The target is an SMI1 / KNR4 family protein from Pseudovibrio.

Target sequence: MPVYYAKNIEMDFSRFGNVLPFEEDDVARLLNLSDQIEPGFVEFFKKNNGIELCLIYKDDYALADISSIQSIPIVWEKNKSEFKHMANYILISYGPTYHEEFYYKIRGNQARSVFLLDHSNEVHFDDESFEGKGVTHLTSSFDDFVKNLYYEE

Starting minibinder sequence: SARVRMLVTAYRIVKGAFGGLGFDLEYFEDEEDGNTFIRYIATTEEEEYEMVFEFDEDANLLDVELYQLR

Modelled complex:
């Protein structure tokens, strides 16, 4: 079966799925959330904005419903209003069961890391942390995350 | 992994059927006699469908059924 790694297609999966249009004002709103957001993060989401495609990370995790640039700040405001610690994270994808949420950390220690929250396991929230068996630190940068991201036809 | 292949297989079929048409999707999973049953409920204001996938222990797809619930 053909496998298309992000690193071999310049991070551009748009030939395999539908992407949403975006405006530069949307990009500006995203960048206003934090100065820690990696250039490669912005490049990925511009190329794959809200792509309707299932991607695989390291053979063990599936990403579905990739966030759009427009939606990221909206979801961030909602999450922050419900739980202040979520100001440090932006939602970048769900898993195919919708119990898995993929977050990119944008502030504080471990900024630029990608985390998985799997709500089918223990995930505990308060205003200072989230932790539990359902919390996994997947990688320390978005660039490293993308290196292990692929599409399988 | 076998689990990732199963999840990707079901998701691609359900999105092929309902993607871009305004359906909200909900996921359910059950196990019976070693086989896994994945159900997606696809809903709009006026329509509701259920797609049921059966997989064996090795994540081979055994059956796909589509039901209209309303």
């Amino acid at each position: 079966m053909p496998v298309y790694y992000a690193k071999n297609i310049e991070m551009d999966f748009s030939r395999f799925g539908n992407v949403l249009p975006f405006e530069e004002d949307d990009v500006a709103r995203l960048l206003n959330l934090s100065d820690q957001i990696e250039p490669g993060f912005v490049e990925f989401f511009k190329k794959n904005n809200g792509i309707e495609l299932c991607l695989i990370y390291k053979d063990d995790y599936a990403l579905a419903d990739i966030s759009s640039i427009q939606s990221i700040p909206i979801v961030w405001e909602k999450n922050k209003s419900e739980f202040k610690h979520m100001a440090n994270y932006i939602l970048i994808s769900y898993g195919p069961t919708y119990h898995e949420e993929f977050y990119y950390k944008i502030r504080g220690n471990q900024a630029r890391s990608v985390f998985l929250l799997d709500h089918s396991n223990e995930v505990h929230f308060d205003d200072e942390s989230f932790e539990g068996k359902g919390v996994t630190h997947l990688t320390s940068s978005f660039d490293d995350f993308v290196k292990n991201l692929y599409y399988e036809e | 992994s076998a689990r990732v292949r199963m999840l990707v297989t079901a998701y691609r079929i359900v999105k092929g059927a309902f993607g871009g048409l305004g359906f909200d999707l909900e996921y359910f999973e059950d196990e019976e006699d070693g086989n896994t049953f994945i159900r997606y409920i696809a809903t709009t204001e006026e329509e509701e469908y259920e797609m049921v996938f059966e997989f064996d222990e090795d994540a081979n797809l055994l059956d796909v059924e589509l039901y209209q619930l309303r």

Every structure and binding effect described here is inferred by computation, not observed in an experiment.

Does p.Ser1Thr/p.Gly20Asn/p.Tyr27Phe leave the binder's predicted affinity intact? Yes, it is about the same. Thr1 keeps serine's backbone-to-backbone hydrogen bond with target Asp59 and adds packing against Asp60. Asn20, like the glycine, only grazes target Glu52. Phe27 rests on target Thr97 as the tyrosine does, suggesting that the ring can do without its hydroxyl. The starting design remains the current lead.

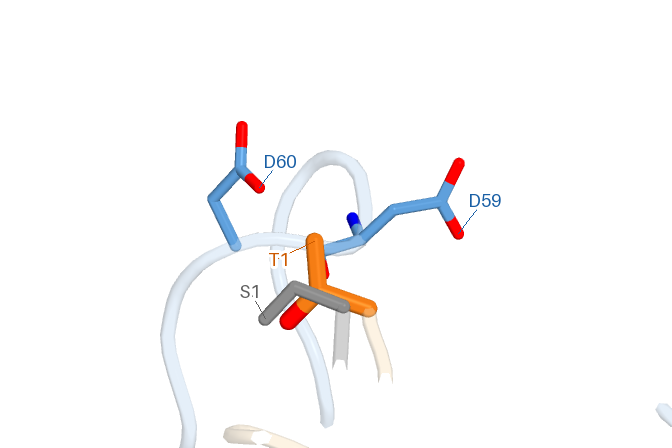
Close-up of p.Ser1Thr beside target Asp59 and Asp60, with the old side chain gray, the new one orange and target residues blue. Dashes in these pictures mark polar contacts in a single prediction; the text goes by what most predictions agree on, which may be fewer bonds.

What does p.Leu7Phe/p.Tyr11Arg/p.Tyr27Phe do to the modelled interaction? It loosens it greatly, and no reliable binding arrangement emerges. In the current lead, Leu7 and Tyr11 lie a turn apart on the first helix and both touch target Pro96. Tyr11 also covers target Cys54 and Ala64 and hydrogen-bonds to Asp65. A bulkier ring and a charged arginine may sit poorly on this largely nonpolar patch.

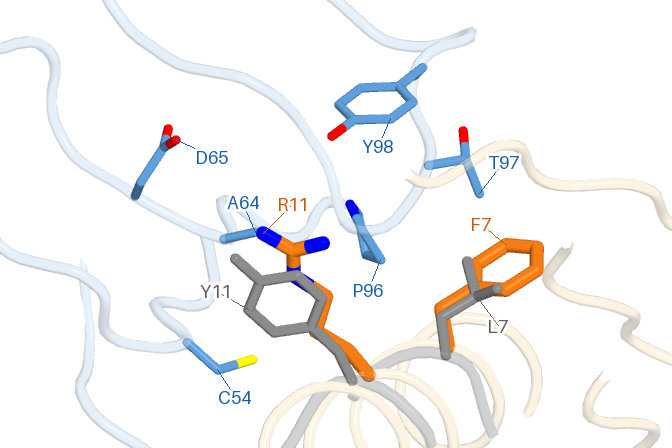
p.Tyr11Arg/p.Leu7Phe near target Cys54, Ala64, Asp65 and Pro96.

With p.Val8Thr/p.Glu45Asp, is the binder expected to become less sticky? No, it is about equally sticky. Threonine has nearly the shape of valine, and from the first helix it packs against the same target residues, Cys54 and Ile56. Binder position 45 lies in a loop and makes no lasting contact with either side chain. The current lead is unchanged.

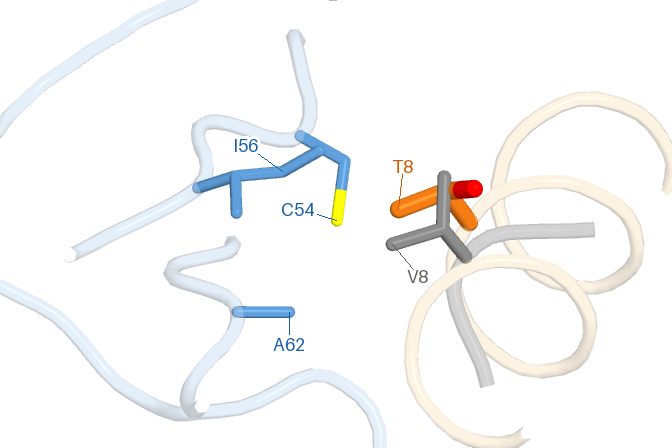
p.Val8Thr beside target Cys54, Ile56 and Ala62.

Does predicted affinity survive p.Leu7Phe/p.Tyr11Arg? No, it drops sharply, again without a trustworthy model of the complex. This step repeats the earlier combination but leaves binder Tyr27 alone, so the two helix substitutions facing target Pro96 are enough to cause the loss. We cannot tell how they share the blame.

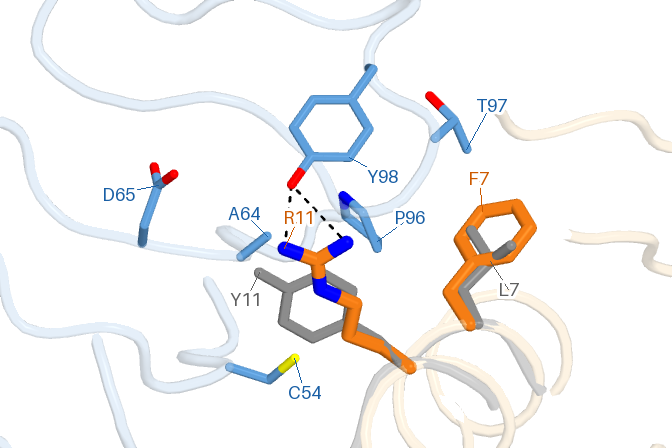
p.Tyr11Arg/p.Leu7Phe with target Cys54, Ala64, Pro96 and Tyr98.

How does p.Ser1Glu/p.Tyr11Gly/p.Tyr27Ile affect the predicted interaction? It weakens it severely, leaving no dependable placement on the target. Gly11 has no side chain to cover target Cys54, Ala64 and Pro96, and glycine tends to destabilize helices. Glu1 could also be repelled by target Asp59, while Ile27 removes the ring that lies on target Thr97. Any of these might contribute.

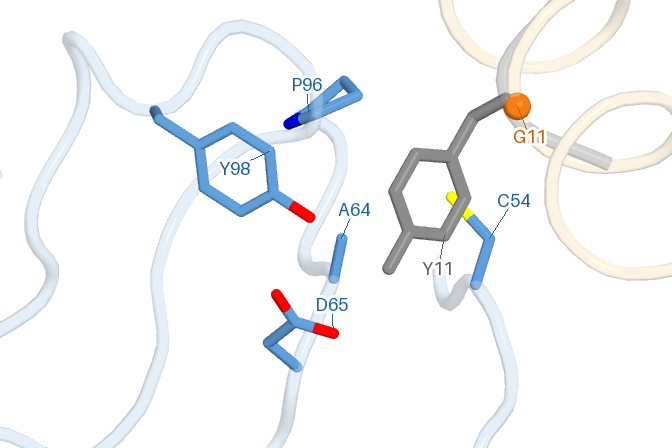
p.Tyr11Gly, overlaid on the earlier design's pose, near target Cys54, Ala64 and Pro96.

Can you tell whether p.Tyr11Lys/p.Arg12Leu makes the binder less sticky in the model? Yes, much less sticky. Lys11 looks promising: it keeps the packing on target Cys54, Ala64 and Pro96, forms a salt bridge with Asp65 and hydrogen-bonds to Tyr98. Leu12, however, loses arginine's hydrogen bond to the backbone of target Glu152 and finds no replacement. That loss, or the cost of placing a charge on a nonpolar patch, may outweigh the new bonds.

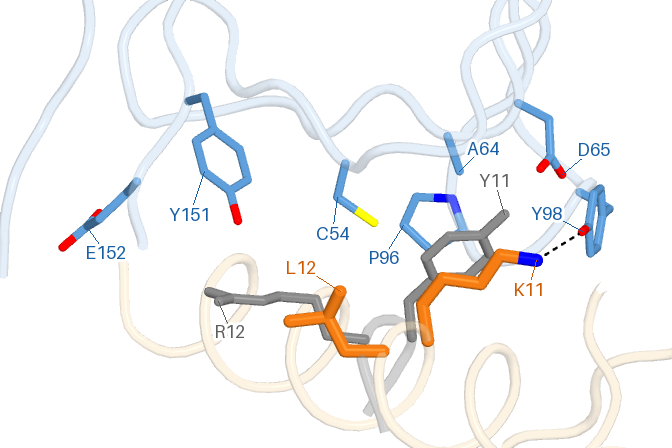
p.Tyr11Lys/p.Arg12Leu with target Cys54, Asp65, Pro96, Tyr98 and Glu152.

Is predicted affinity preserved by p.Val4Gln/p.Leu7Ile/p.Lys15Asn? No, it falls steeply, and the binder's position becomes uncertain. All three substitutions lie on the first helix. Polar glutamine replaces a valine nestled against target Ile56, Asp60 and Tyr61, isoleucine changes the shape offered to Pro96, and asparagine cannot reproduce lysine's salt bridge with Asp65. Their separate effects remain unknown.

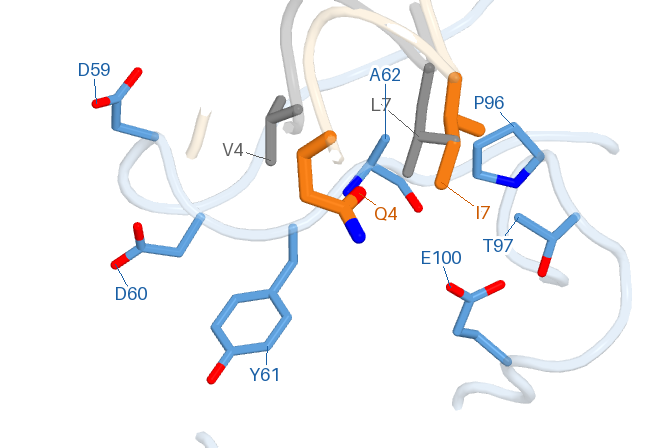
p.Val4Gln/p.Leu7Ile, overlaid on the earlier design's pose, near target Asp60, Tyr61 and Pro96.

What happens to the computed interaction with p.Leu7Glu/p.Lys15Trp? It tightens. Trp15 gives up the salt bridge with target Asp65, but its large ring, which carries a hydrogen-bond donor, both packs against and bonds to target Glu52. Glu7 moves from target Pro96 to Thr97, near the like charge of Glu100. Elsewhere, binder Arg5 gains salt bridges with target Asp59 and Glu152, while Tyr11 loses its bond to Asp65. The gain belongs to the pair, and both substitutions enter the current lead.

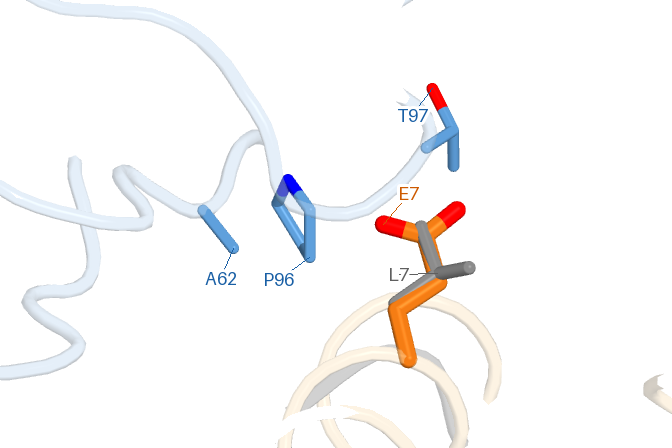
p.Leu7Glu near target Ala62, Pro96 and Thr97.

Would you expect p.Arg5Glu/p.Tyr11Phe to make the binder less sticky? Yes, it is predicted to be far less sticky. Phe11 retains the packing on target Cys54, Ala64 and Pro96 and even reaches Tyr98. Glu5, on the first helix, loses both of arginine's salt bridges and has no lasting contact. Reversing a charge beside acidic target Asp59 and Glu152 is the likelier cause, although this step does not isolate it.

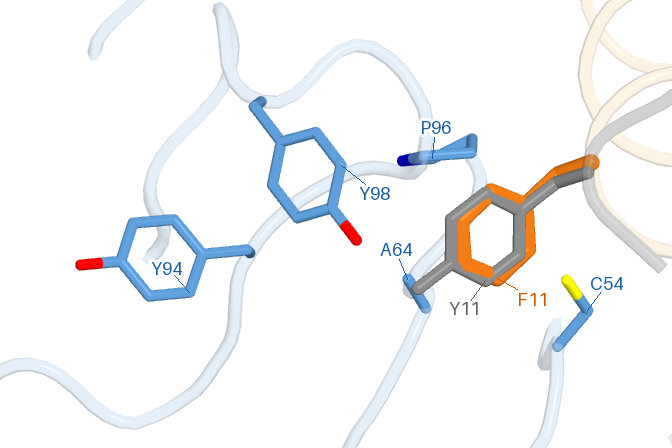
p.Tyr11Phe among target Cys54, Ala64, Pro96 and Tyr98.

Does p.Val4Phe/p.Tyr11Leu leave the modelled affinity intact? No, it drops heavily, and the binder docks differently. Phe4 lies on target Glu82 and Phe83, away from valine's site at Ile56, Asp60 and Tyr61. Leu11 meets target Ile74 and Lys78 instead of the patch around Pro96. Perhaps the phenyl ring is too large for the valine's site, though the contacts only show where the binder ends up.

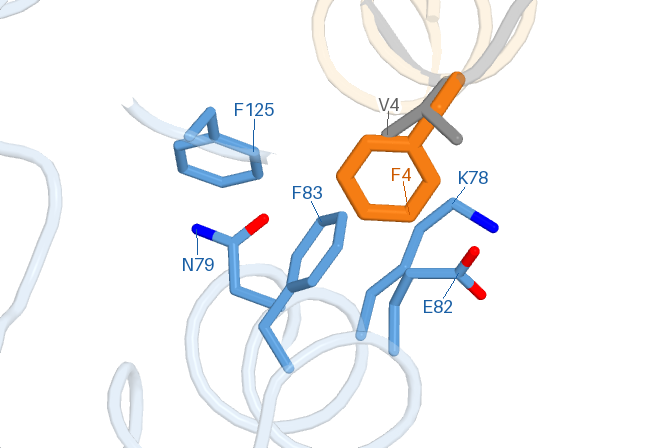
p.Val4Phe near target Glu82 and Phe83, with the old binder overlaid on the new pose.

What does p.Trp15Tyr/p.Leu25Ala do to the predicted interaction? It loosens it. Tyr15 still packs against and hydrogen-bonds to target Glu52, and Ala25, on the first strand, still touches target Tyr98. The contacts therefore do not explain the decline, although both new side chains are smaller and may bury less surface.

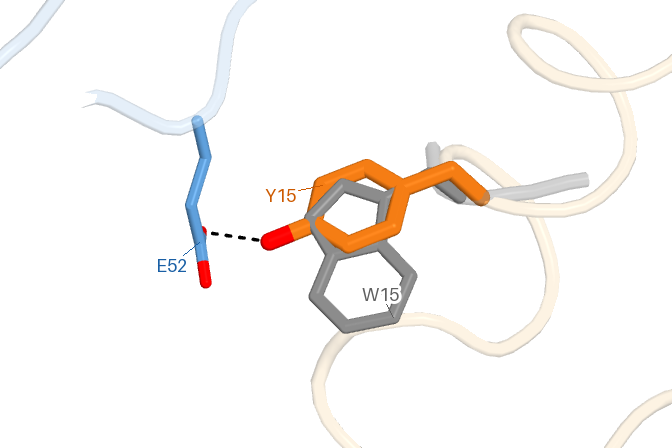
p.Trp15Tyr beside target Glu52.

With p.Val4Ala/p.Arg5Lys/p.Tyr40Arg, does the binder lose stickiness in the model? Yes, a great deal. Ala4 keeps only target Tyr61 of valine's partners, and Lys5 pairs with target Glu152 but no longer Asp59. Arg40, on the second strand, preserves tyrosine's hydrogen bond to the backbone of target Pro96. Binder Tyr11 gains a bond to target Tyr98, but Trp15 loses its hold on Glu52 and Ser1 loses a bond to Asp59. The cost seems spread along the helix.

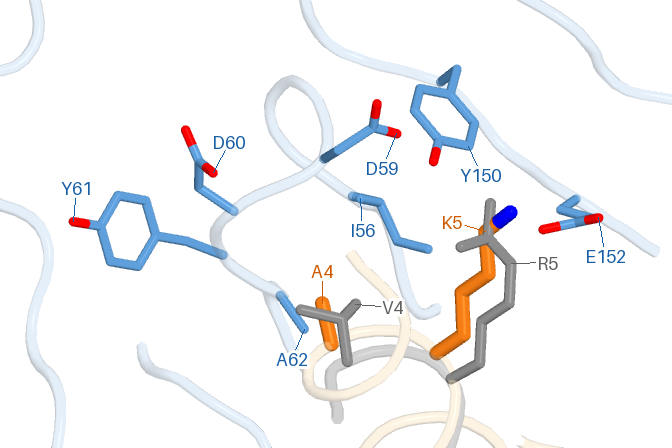
p.Val4Ala/p.Arg5Lys with target Ile56, Asp59, Tyr61 and Glu152.

Does computed affinity hold with p.Val4Phe/p.Tyr11Leu/p.Arg12Lys? No, it is much lower, and the binder shifts. Phe4 again settles by target Glu82 and Phe83, and Leu11 by Ile74 and Lys78. Lys12 trades the backbone of target Glu152 for a salt bridge with Asp65, a hydrogen bond to Ser67 and nearby packing, while binder Ser1 lets go of target Asp59. These new contacts apparently cannot replace the original ones.

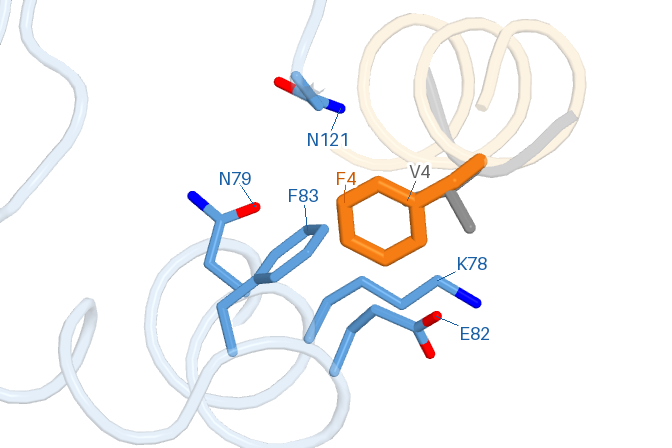
p.Val4Phe near target Lys78, Glu82 and Phe83, with the old binder overlaid on the new pose.

How does the modelled interaction respond to p.Val4Ala/p.Glu7Leu/p.Val8Ile? Nothing notable happens; it holds. Ala4 only skims the target surface that valine fills, but the larger Ile8 extends from target Cys54 to Ile56 and Ala62. Leu7 regains target Pro96 and removes the like charge near Glu100. Gains and losses may cancel, and the current lead stays as it is.

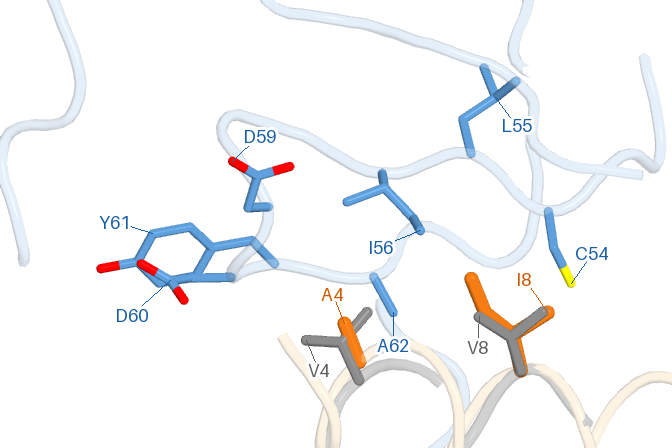
p.Val4Ala/p.Val8Ile near target Cys54, Ile56, Tyr61 and Ala62.

Is the p.Glu7Leu/p.Tyr11Leu/p.Arg12Lys variant predicted to be less sticky? No, it becomes stickier. Leu7 returns to target Pro96, Leu11 covers Cys54, Ala64 and Pro96, and Lys12 keeps the hydrogen bond to the Glu152 backbone. The binder shifts, so that Val8 reaches target Ile56, and Trp15 packs on Leu53 and bonds to the Ala64 backbone. In exchange, Val4 leaves target Ile56 and Ser1 loses bonds to Asp59.

Leu11 and Lys12 fare badly alongside Phe4 and Glu7 but well alongside Val4 and Leu7, so their value appears to depend on their neighbors. All three substitutions pass into the current lead.

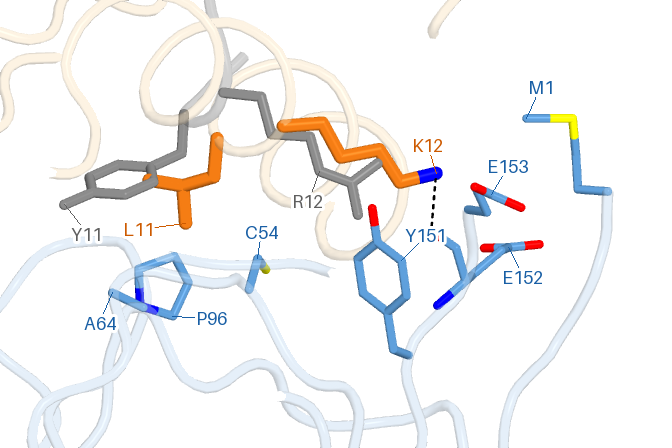
p.Tyr11Leu/p.Arg12Lys with target Cys54, Ala64, Pro96 and Glu152.

Does p.Ala2Lys/p.Gly20Val keep the predicted affinity intact? No, it drops markedly. Binder position 2 makes no sustained contact before or after. In the current lead, the backbone of loop residue Gly20 hydrogen-bonds to target Glu52, whereas Val20 loses that bond and just brushes target Asn18. Asparagine is tolerated here in the first step, and both it and glycine adopt turn shapes that branched valine resists, which may explain the difference.

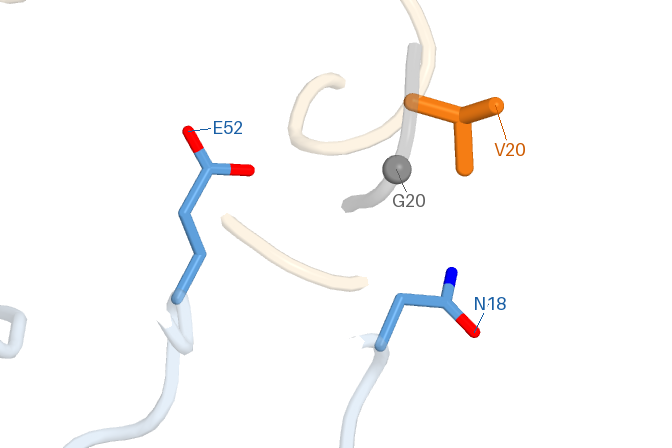
p.Gly20Val near target Asn18 and Glu52.

What effect does p.Leu7Ser/p.Gly19Arg have on the computed interaction? It loosens it drastically, with no convincing bound arrangement. Small, polar serine offers little to replace leucine's packing on target Pro96. Arginine puts a long side chain into a loop where glycine only just meets target Asn18 and Glu52. Lost packing, a crowded loop or both could be responsible.

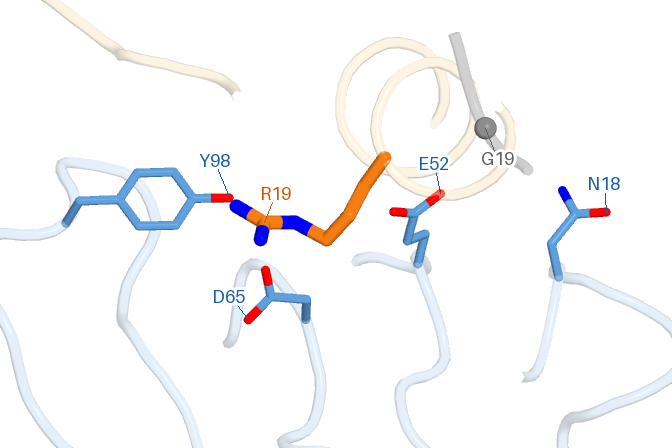
p.Gly19Arg, overlaid on the earlier design's pose, near target Asn18 and Glu52.

Does p.Gly19His/p.Tyr40Phe leave the binder less sticky in the prediction? Yes, far less, and its placement is again unreliable. Phe40 lacks the hydroxyl with which tyrosine can bond to the backbone of target Pro96, and His19 adds bulk near target Asn18 and Glu52. Both replacements of binder Gly19 accompany large losses, hinting that the loop needs glycine, but neither is tested alone.

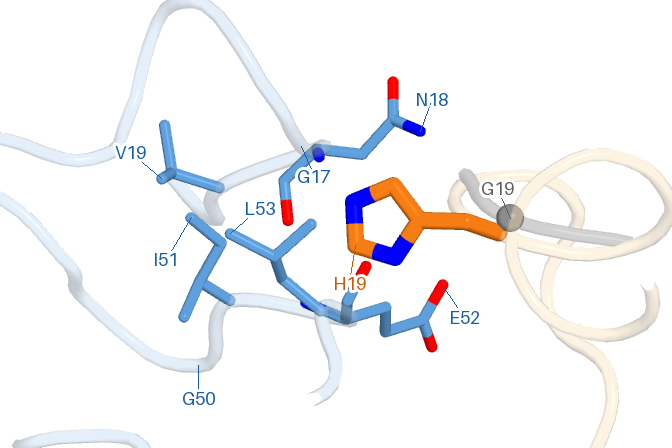
p.Gly19His, overlaid on the earlier design's pose, near target Asn18, Glu52 and Leu53.

Which design comes out best overall? It is the current lead, carrying p.Tyr11Leu/p.Arg12Lys/p.Lys15Trp relative to the start, with position 7 back to leucine. It is predicted to bind far better than the starting design, through a confidently modelled interface.

Final sequence: SARVRMLVTALKIVWGAFGGLGFDLEYFEDEEDGNTFIRYIATTEEEEYEMVFEFDEDANLLDVELYQLR

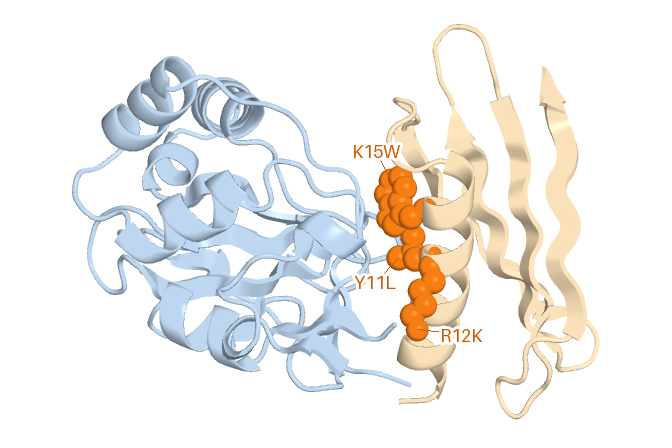
The final complex, with the target pale blue, the binder pale orange and side chains that differ from the start as orange spheres.

So what does this target want from a binder? The predictions favor a first helix with a stripe of modest nonpolar side chains: Val4 on target Asp60, Leu7 on Pro96, Val8 on Cys54 and Ile56, and Leu11 over Cys54, Ala64 and Pro96. They favor a basic donor at binder position 12 for the target's Glu152 backbone, and tryptophan at 15 to pack on Glu52 and Leu53 and bond to the Ala64 backbone. Binder Gly20 adds a backbone bond to target Glu52. From the strands, Leu25 and an aromatic residue at 27 rest on target Tyr98 and Thr97, while Tyr40 bonds to the Pro96 backbone.

The predictions caution against phenylalanine at binder position 4, an acid at 5, a charge or glycine at 11, bulk at 19, valine at 20, and losing the donor at 12 or 40. Because these warnings come from combined substitutions, each is an inference about which change matters.